A nanobody against a thioredoxin family protein from Cyclobacterium

The starting design was a nanobody of 115 residues that lay along a strand of its target, a thioredoxin family protein from Cyclobacterium, and reached the helices nearby. The structures and outcomes described here are a structural model's predictions, plausible but never measured.

Target sequence: MEIMEPLTLKKYLNENPAVLIYFFGEGCGVCQVLYPKIKKLITDEFPKIDLLKLDAGHHLKLAAQLRMLSVPGILLFMEGKEVFRSNGLVSITDIQAQIARPYGFLYGE

Starting nanobody: QVQLQESGGGLVQAGGSLRLSCAVSGISISNDSVYWYRQAPGKQRELVAIIGTRGGTTYADSAKGRFTISRDNTKNTVYLQMDNLKPEDTAVYYCNANDDTGSYWGQGTQVTVSS

The predicted pose of the binder on its target:
Amino acid sequence: MEIMEPLTLKKYLNENPAVLIYFFGEGCGVCQVLYPKIKKLITDEFPKIDLLKLDAGHHLKLAAQLRMLSVPGILLFMEGKEVFRSNGLVSITDIQAQIARPYGFLYGE
Amino acid sequence: QVQLQESGGGLVQAGGSLRLSCAVSGISISNDSVYWYRQAPGKQRELVAIIGTRGGTTYADSAKGRFTISRDNTKNTVYLQMDNLKPEDTAVYYCNANDDTGSYWGQGTQVTVSS
């Protein structure tokens, strides 16, 4: 069982203006289908967002700290603060819309 | 097929340096995060370093200031430079790479730091 220290991640989030964390789990079919869509969305439309893909089963303490209830989990942090989270039941279009406003505010777009 | 091959481990005296490499084939590391973990005997595997898709990096508190993660996307390889090594750094070091198809692990490379 791998454990990411919460303080280490908090420092990363504070030092990088925009970070999206994608939590997945072993055997999660929805996670496998959704991740390529999230990655393409970020790469194409929000290229300044840094993307982390983390296995929730290997990061149980971090997942508990962030109150992750299920996978997939999608959490966007800007300037060290959580600005958005989603589970795997939300469309990519809804995710795009919720990222666009804070992204535009942060980067003047 | 996806293969991750760690190398560069070995026996080193405290205060010394090692550079670990993780050569990746079968997937590209260019657009995903890559991680180094380590596992000492009898201990849980712990995260050591992260390099994100935009080049952001961070380290476990035990490694900060002494370790540097980097990548060379043209060689599809990730590195961990380890300086000022301590006996507490003795562990098997694993890289973890990701892409659209999955999350992949290497077999590990042993690092042993003698006092």
């Amino acid at each position: 069982m791998e454990i990411m220290e919460p303080l280490t991640l908090k420092k990363y989030l504070n030092e990088n203006p925009a970070v999206l964390i994608y939590f997945f789990g072993e055997g999660c079919g929805v996670c496998q289908v959704l991740y390529p869509k999230i990655k393409k969305l970020i790469t194409d439309e929000f290229p300044k967002i840094d993307l982390l893909k983390l296995d929730a089963g290997h990061h149980l303490k971090l997942a508990a700290q962030l109150r992750m209830l299920s996978v997939p989990g999608i959490l966007l942090f800007m300037e060290g603060k959580e600005v958005f989270r989603s589970n795997g039941l939300v469309s990519i279009t809804d995710i795009q819309a919720q990222i666009a406003r804070p992204y535009g505010f942060l980067y003047g777009e | 097929q996806v293969q991750l091959q760690e190398s560069g481990g070995g026996l080193v005296q405290a205060g010394g340096s090692l550079r670990l490499s993780c050569a990746v084939s079968g997937i590209s590391i260019s657009n995903d995060s890559v991680y180094w973990y380590r596992q000492a005997p009898g201990k849980q595997r712990e995260l050591v370093a992260i390099i994100g898709t935009r080049g952001g990096t961070t380290y476990a508190d035990s490694a900060k200031g002494r370790f540097t993660i980097s990548r060379d996307n043209t060689k599809n390889t990730v590195y961990l430079q380890m300086d000022n090594l301590k006996p507490e750094d003795t562990a098997v070091y694993y890289c973890n790479a990701n892409d659209d198809t999955g999350s992949y692990w290497g077999q590990g490379t042993q690092v042993t730091v003698s006092s």

Numbering is sequential along each chain, with no antibody scheme. The binder's Ser33, Tyr35, Thr53, Arg54, Asp99 and Gly102 hydrogen-bonded along the target's Asp50 to Lys53, while its Asp32 and Asp100 formed salt bridges with target Lys39. Its framework covered the target's N-terminal end. Each step made substitutions in the incumbent, the best binder up to that point.

The first step put proline in place of Asp32 in CDR1 and asparagine in place of Ser103 in CDR3, and was flagged for a possible large loss of affinity. The model could not place the variant reliably. Proline cannot supply the aspartate's bonds to target Tyr35 and Lys39, though disturbing Ser103, which lay against target Phe24, may also have mattered.

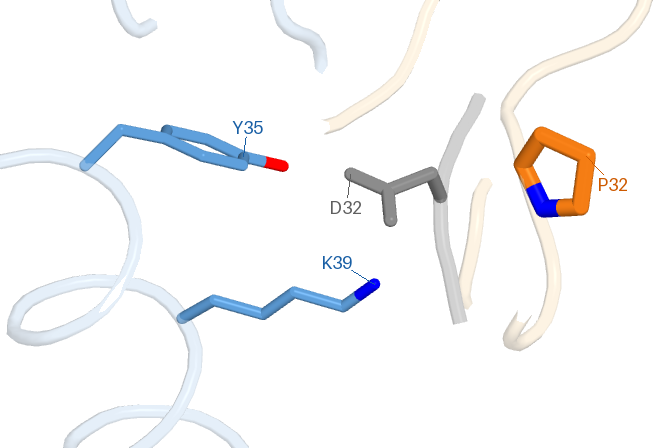
Proline in place of Asp32 near Tyr35 and Lys39, with the old side chain gray, the new one orange and target residues blue. In every panel, a dashed line is a polar contact in that particular model; the description keeps to bonds found in a majority of the models.

With glycine in place of Asn31, glutamate in place of Asp32 and serine in place of Thr53, the binder was predicted to lose affinity. Glutamate kept the bonds to target Tyr35 and Lys39, and Gly31 only grazed the surface. Ser53, in CDR2, kept its hydrogen bonds but no longer rested against target Leu51. No single culprit stood out.

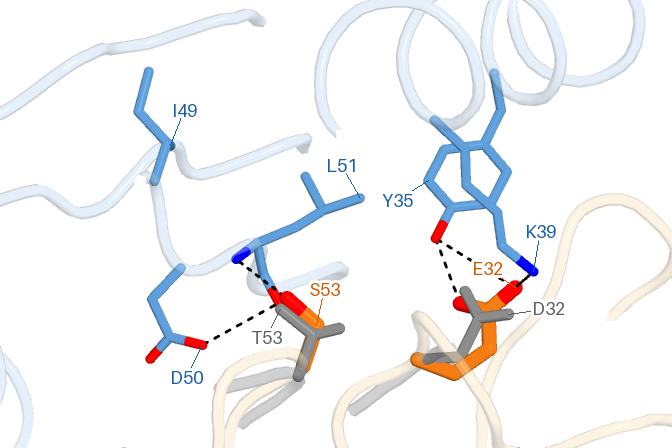
Serine in place of Thr53 and glutamate in place of Asp32, with target Tyr35, Lys39, Asp50 and Leu51.

Serine in place of Thr58 and aspartate in place of Thr101 favored binding in the model. Thr58 had leaned on target Thr8 and Tyr12, whereas serine hydrogen-bonded to Glu15 and the Tyr12 backbone. Asp101 was peripheral, and the binder's Lys64 no longer sat close to the like-charged target Lys11. A smaller residue may have let CDR2 settle against this helix. The variant became the incumbent.

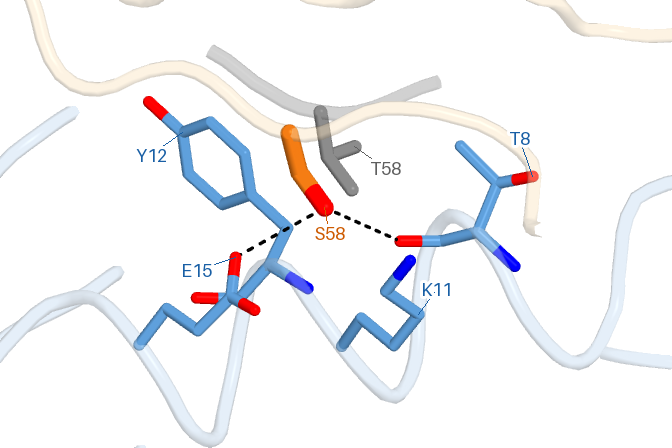
Serine in place of Thr58, with target Thr8, Lys11, Tyr12 and Glu15.

Leucine in place of Asp32 with glutamate in place of Gly56 was a large predicted loss for binding. Leucine, unable to pair with a lysine, made no lasting contact. Glu56 lay against target Tyr12 and Asn16 but lacked the glycine's backbone hydrogen bond to Tyr12. The incumbent stayed.

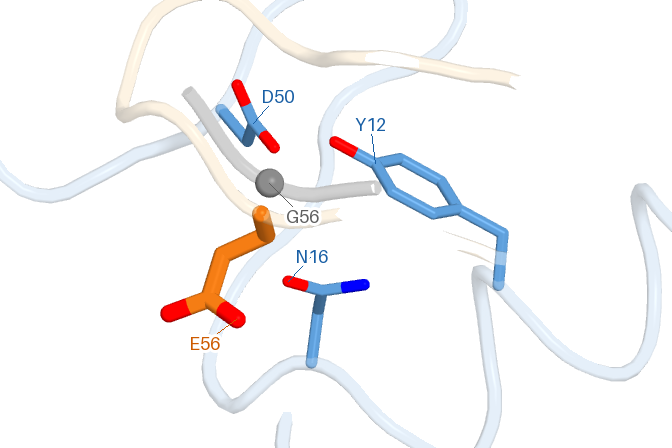
Glutamate in place of Gly56, with target Tyr12, Asn16 and Asp50.

Tyrosine in place of both Arg54 and Asn98 drew a flag for a possible steep drop in affinity. Tyr54 stayed on the target's loop but lost the arginine's hydrogen bonds to the backbone of Pro47 and Lys48. Tyr98 reached target Phe24, yet the added aromatic contact apparently did not compensate.

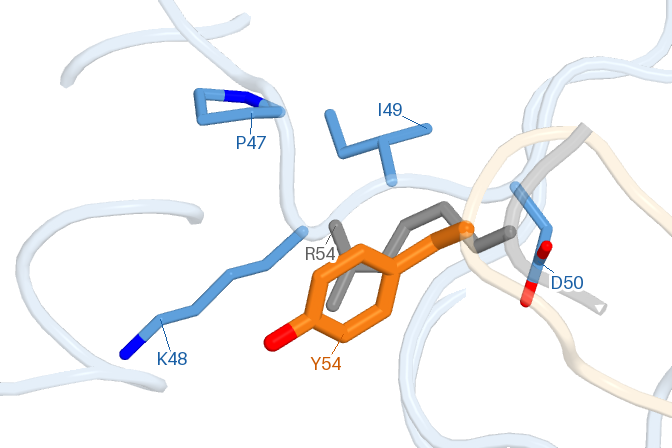
Tyrosine in place of Arg54, with target Pro47, Lys48, Ile49 and Asp50.

After arginine in place of Asp32, phenylalanine in place of Ser58 and serine in place of Gly102, expected affinity fell far below the incumbent's. No trustworthy complex emerged. Arginine would bring a positive charge toward target Lys39, phenylalanine cannot bond to Glu15, and a side chain at 102 might disturb the backbone bond to Lys53.

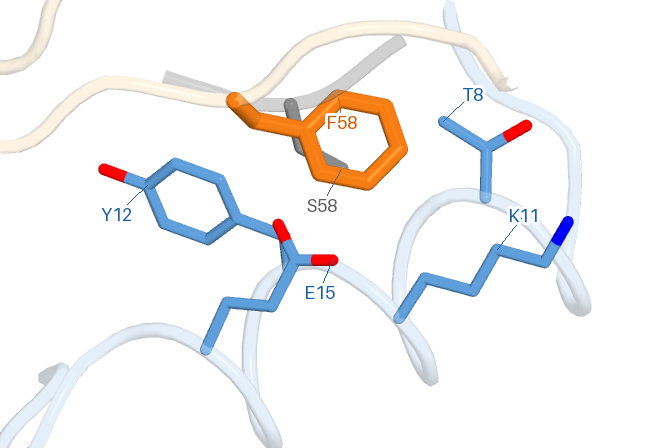
Phenylalanine in place of Ser58, with target Thr8, Lys11, Tyr12 and Glu15.

Aspartate in place of Gly56, together with tyrosine in place of Asn98, strongly disfavored binding in the prediction. Asp56 lost the backbone bond to target Tyr12 and sat near Asp50, a probable repulsion. Tyr98 again reached target Phe24, while the binder's Ser33 and Gly102 lost their bonds to Lys53.

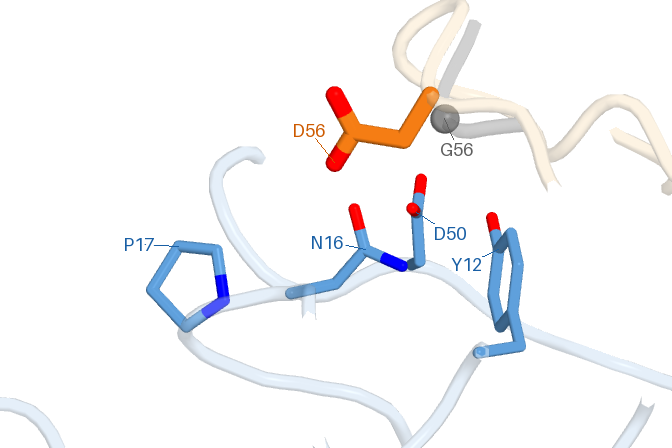
Aspartate in place of Gly56, with target Tyr12, Asn16, Pro17 and Asp50.

Glycine in place of Asn31, serine in place of Thr53 and glycine in place of Ser58 were a computed gain for binding. Gly31 and Gly58 gave up their predecessors' hydrogen bonds, and Ser53 lost its side-chain bond to target Asp50. In exchange, Ser53 paired backbone to backbone with target Leu51, Gly56 bonded to Asp50 and Thr57 to Asn16. Trimming side chains perhaps let CDR2 fit the strand more closely. The substitutions at 31 and 53 had earlier been part of a loss, so their company evidently mattered. This became the incumbent.

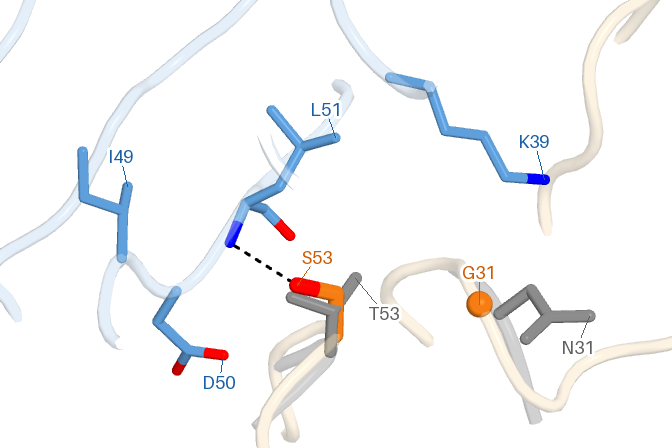
Serine in place of Thr53 and glycine in place of Asn31, with target Lys39, Ile49, Asp50 and Leu51.

Lysine in place of both Ser53 and Ser103 was flagged for a possible severe loss of affinity. The binder shifted on the target. Its new Lys53 bonded to the backbone of target Pro47 and Ile49 instead of Leu51, Lys103 only brushed Phe24, and Asp32 lost its bond to target Tyr35. The long side chains probably did not fit the earlier arrangement.

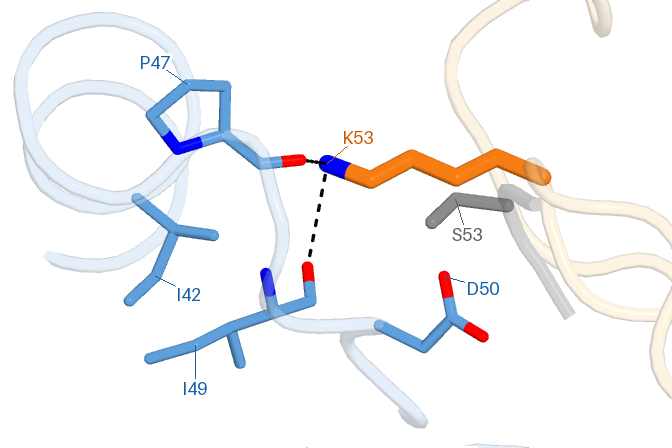
Lysine in place of Ser53, with the old binder laid onto the new pose and target Ile42, Pro47, Ile49 and Asp50.

With alanine in place of Asp32 and asparagine in place of Gly52, predicted affinity dropped sharply. The binding mode was left uncertain. Alanine removed the charge facing target Lys39, and asparagine may have crowded the spot where glycine had skimmed target Tyr12 and Asp50 to Leu52.

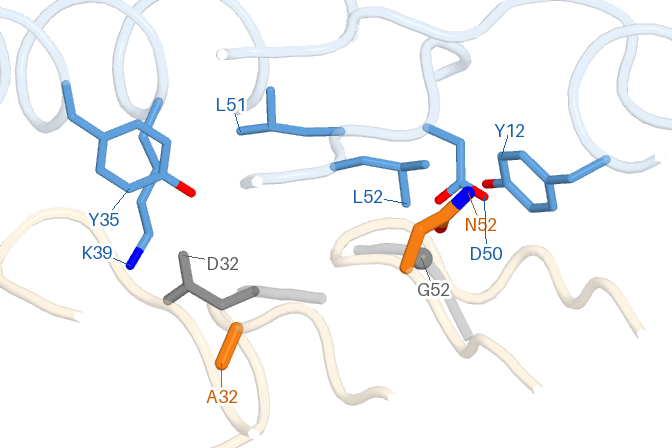
Asparagine in place of Gly52 and alanine in place of Asp32, laid onto the earlier design's pose, with target Tyr12, Tyr35, Lys39 and Asp50 to Leu52.

Serine in place of Gly58 and threonine in place of Ser103 weighed heavily against binding in the model. Ser58 recovered its bonds to target Tyr12 and Glu15, and Thr103 still met Phe24, but the backbone bonds from Ser53 to Leu51 and from Gly56 to Asp50 disappeared. CDR2 seemed to trade its hold on the strand for the helix. Since Ser58 had served in an earlier incumbent, the contacts hardly explain so large a loss.

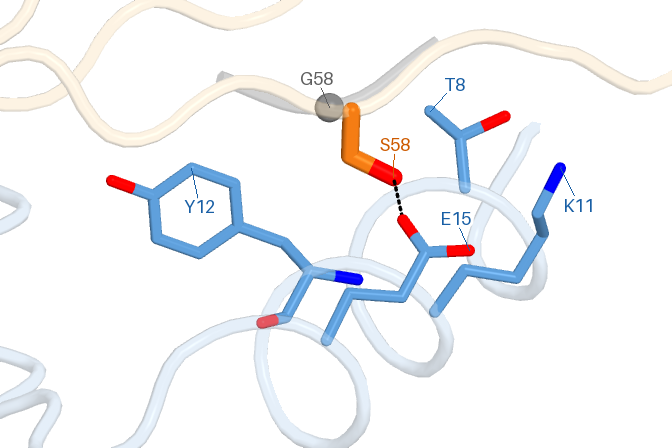
Serine in place of Gly58, with target Thr8, Lys11, Tyr12 and Glu15.

Lysine in place of Ser30 and serine in place of Val34, both in CDR1, were a predicted gain for binding. Neither old residue had held the target, and of the new ones only Lys30 came marginally near it, at Lys39. The binder's Asp32 regained its packing against target Tyr35, and Leu47 its backbone bond to Thr8. Any benefit was presumably indirect, through the loop's shape. The variant took over as incumbent.

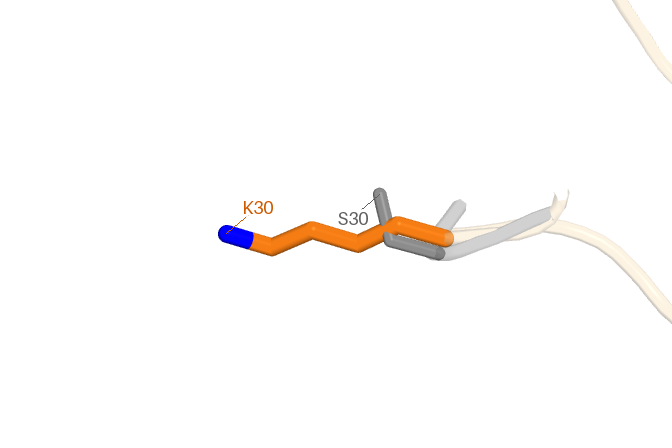
Lysine in place of Ser30, with no target residue close enough to be drawn.

Phenylalanine in place of Ser33 and glutamate in place of Asp100 raised a flag for a possible major loss of affinity. The model found no dependable placement. Ser33 had nestled against target Leu52 and bonded to the Lys53 backbone, a job ill suited to a large ring. Glutamate kept the charge that had paired with target Lys39, but with a longer reach.

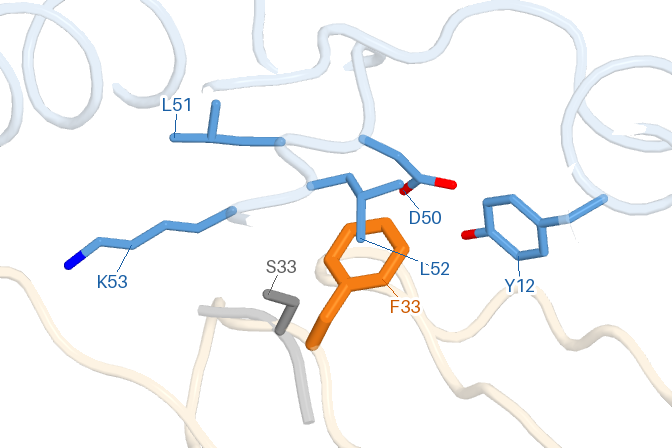
Phenylalanine in place of Ser33, with target Tyr12 and Asp50 to Lys53.

After tryptophan in place of Ser33, tyrosine in place of Ile50 and aspartate in place of Thr57, the binder was expected to bind far more weakly. Again the complex was ill defined. Ile50 had fitted among target Thr8, Leu9, Tyr12 and Leu52, and Thr57 had bonded to Asn16 through its backbone. Two new rings near Leu52 probably overfilled the space.

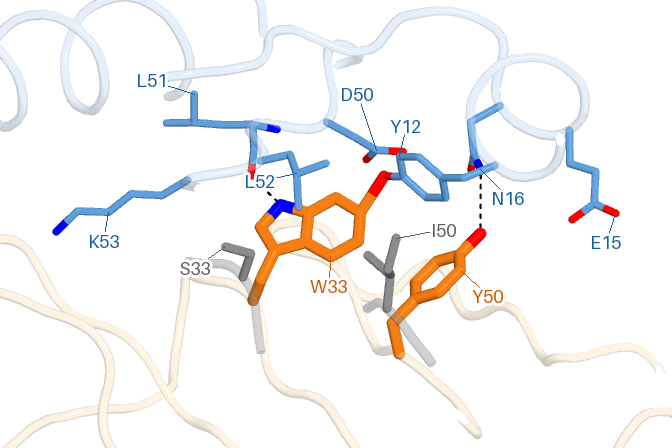
Tryptophan in place of Ser33 and tyrosine in place of Ile50, with target Tyr12, Glu15, Asn16 and Asp50 to Lys53.

Methionine in place of Asp32, arginine in place of Gly56 and asparagine in place of Tyr59 strongly disfavored modelled binding. Arg56 bonded to target Tyr12 and Asn16, and Asn59 to Lys11. However, the backbone bond from position 56 to target Asp50 vanished, and methionine let go of Tyr35 and Lys39. Those losses apparently outweighed the new bonds.

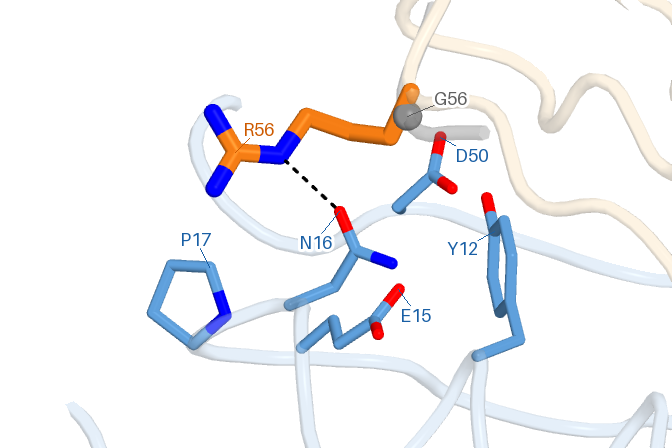
Arginine in place of Gly56, with target Tyr12, Asn16, Pro17 and Asp50.

Aspartate in place of Ser33, alanine in place of Gly52 and asparagine in place of Gly55 were a computed loss for binding. Asp33 kept the bond to the target's Lys53 backbone, Ala52 pressed against Tyr12 and Asp50, and Asn55 stayed marginal. The binder's Asp32 and Tyr35 lost their hydrogen bonds, suggesting that even modest bulk displaced CDR1.

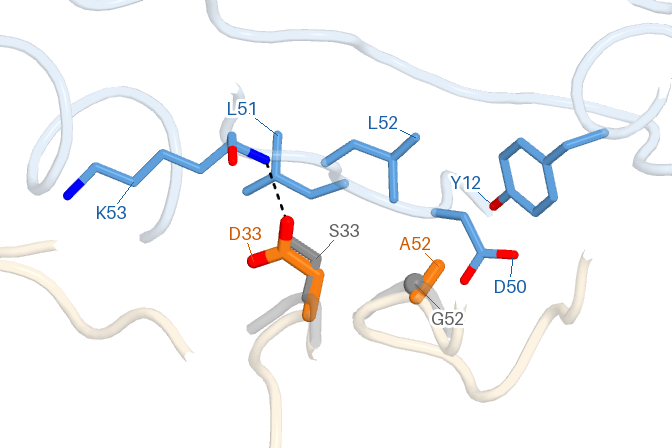
Aspartate in place of Ser33 and alanine in place of Gly52, with target Tyr12 and Asp50 to Lys53.

Methionine in place of Ser33 with serine in place of Gly56 was flagged for a possible large fall in affinity. No convincing arrangement was found. Methionine cannot make the serine's side-chain bond to the target's Lys53 backbone, and Ser56 may have disfavored the conformation in which glycine bonded to Asp50.

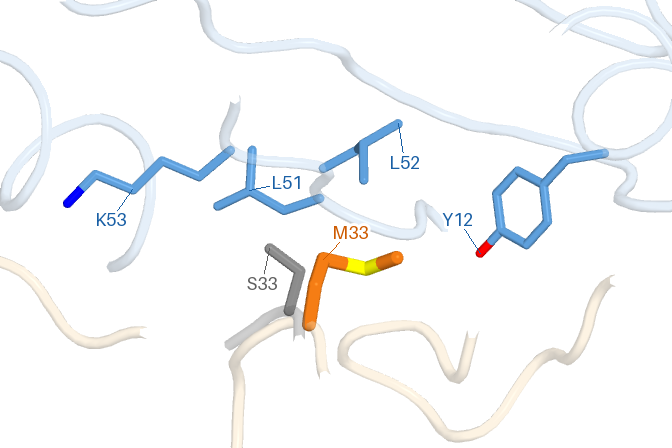
Methionine in place of Ser33, with target Tyr12, Leu51, Leu52 and Lys53.

With glutamate in place of the binder's Tyr35 and phenylalanine in place of Gly56, predicted affinity ended far below the incumbent's. Glutamate lost the tyrosine's bond to the target's Lys53 backbone and its packing against Leu54. Phe56 spread over target Tyr12, Asn16, Pro17 and Asp50, but without the backbone bond, so the extra surface seemed a poor exchange.

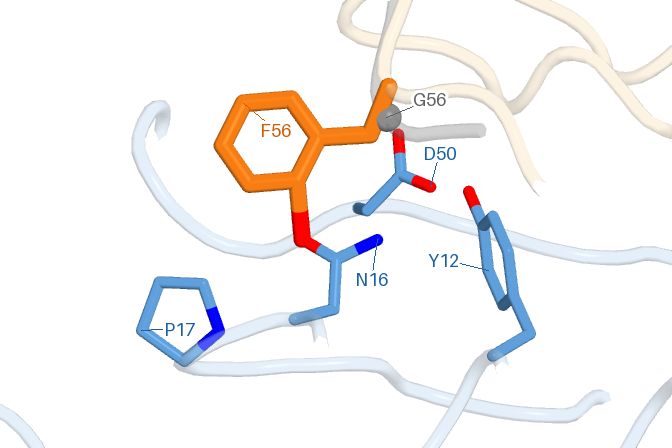
Phenylalanine in place of Gly56, with target Tyr12, Asn16, Pro17 and Asp50.

The best design overall was therefore the incumbent carrying Lys30, Gly31, Ser34, Ser53, Gly58 and Asp101. It was predicted to bind far better than the start, with a confidently modelled interface.

Final nanobody: QVQLQESGGGLVQAGGSLRLSCAVSGISIKGDSSYWYRQAPGKQRELVAIIGSRGGTGYADSAKGRFTISRDNTKNTVYLQMDNLKPEDTAVYYCNANDDDGSYWGQGTQVTVSS

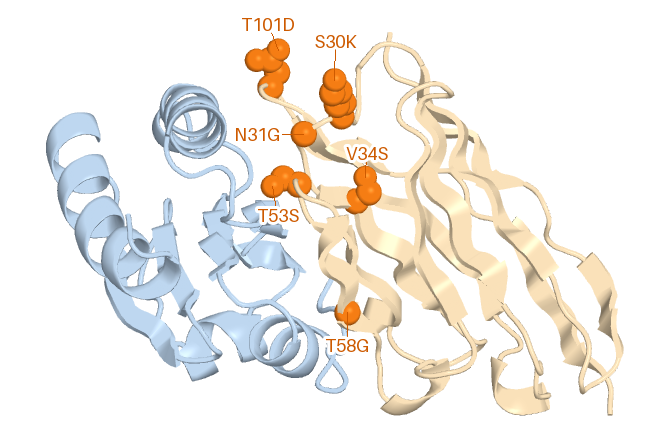
The final complex, with the target pale blue, the binder pale orange and side chains that differ from the start as orange spheres.

The predictions favor a binder that lies close along the target's Asp50 to Lys53 and bonds to its backbone. That calls for small polar residues at binder positions 33 and 53, glycine at 52 and 56, and little bulk at 58, with Tyr35 and Arg54 bonding at either end. They also favor aspartates at 32 and 100 facing target Lys39, an aliphatic Ile50 against target Leu9, Tyr12 and Leu52, and serine at 103 beside target Phe24. The framework contributes too, with Arg45 and Leu47 bonding to the backbone of target Met4, and Asp61 and Lys64 pairing with Lys11 and Glu15.

Substitutions always came in groups, so these preferences are inferences. The patterns to avoid were removing the acid at 32, adding bulk at 33, 52 or 53, placing tyrosine at 98, and putting a side chain on 56, even when it made new contacts.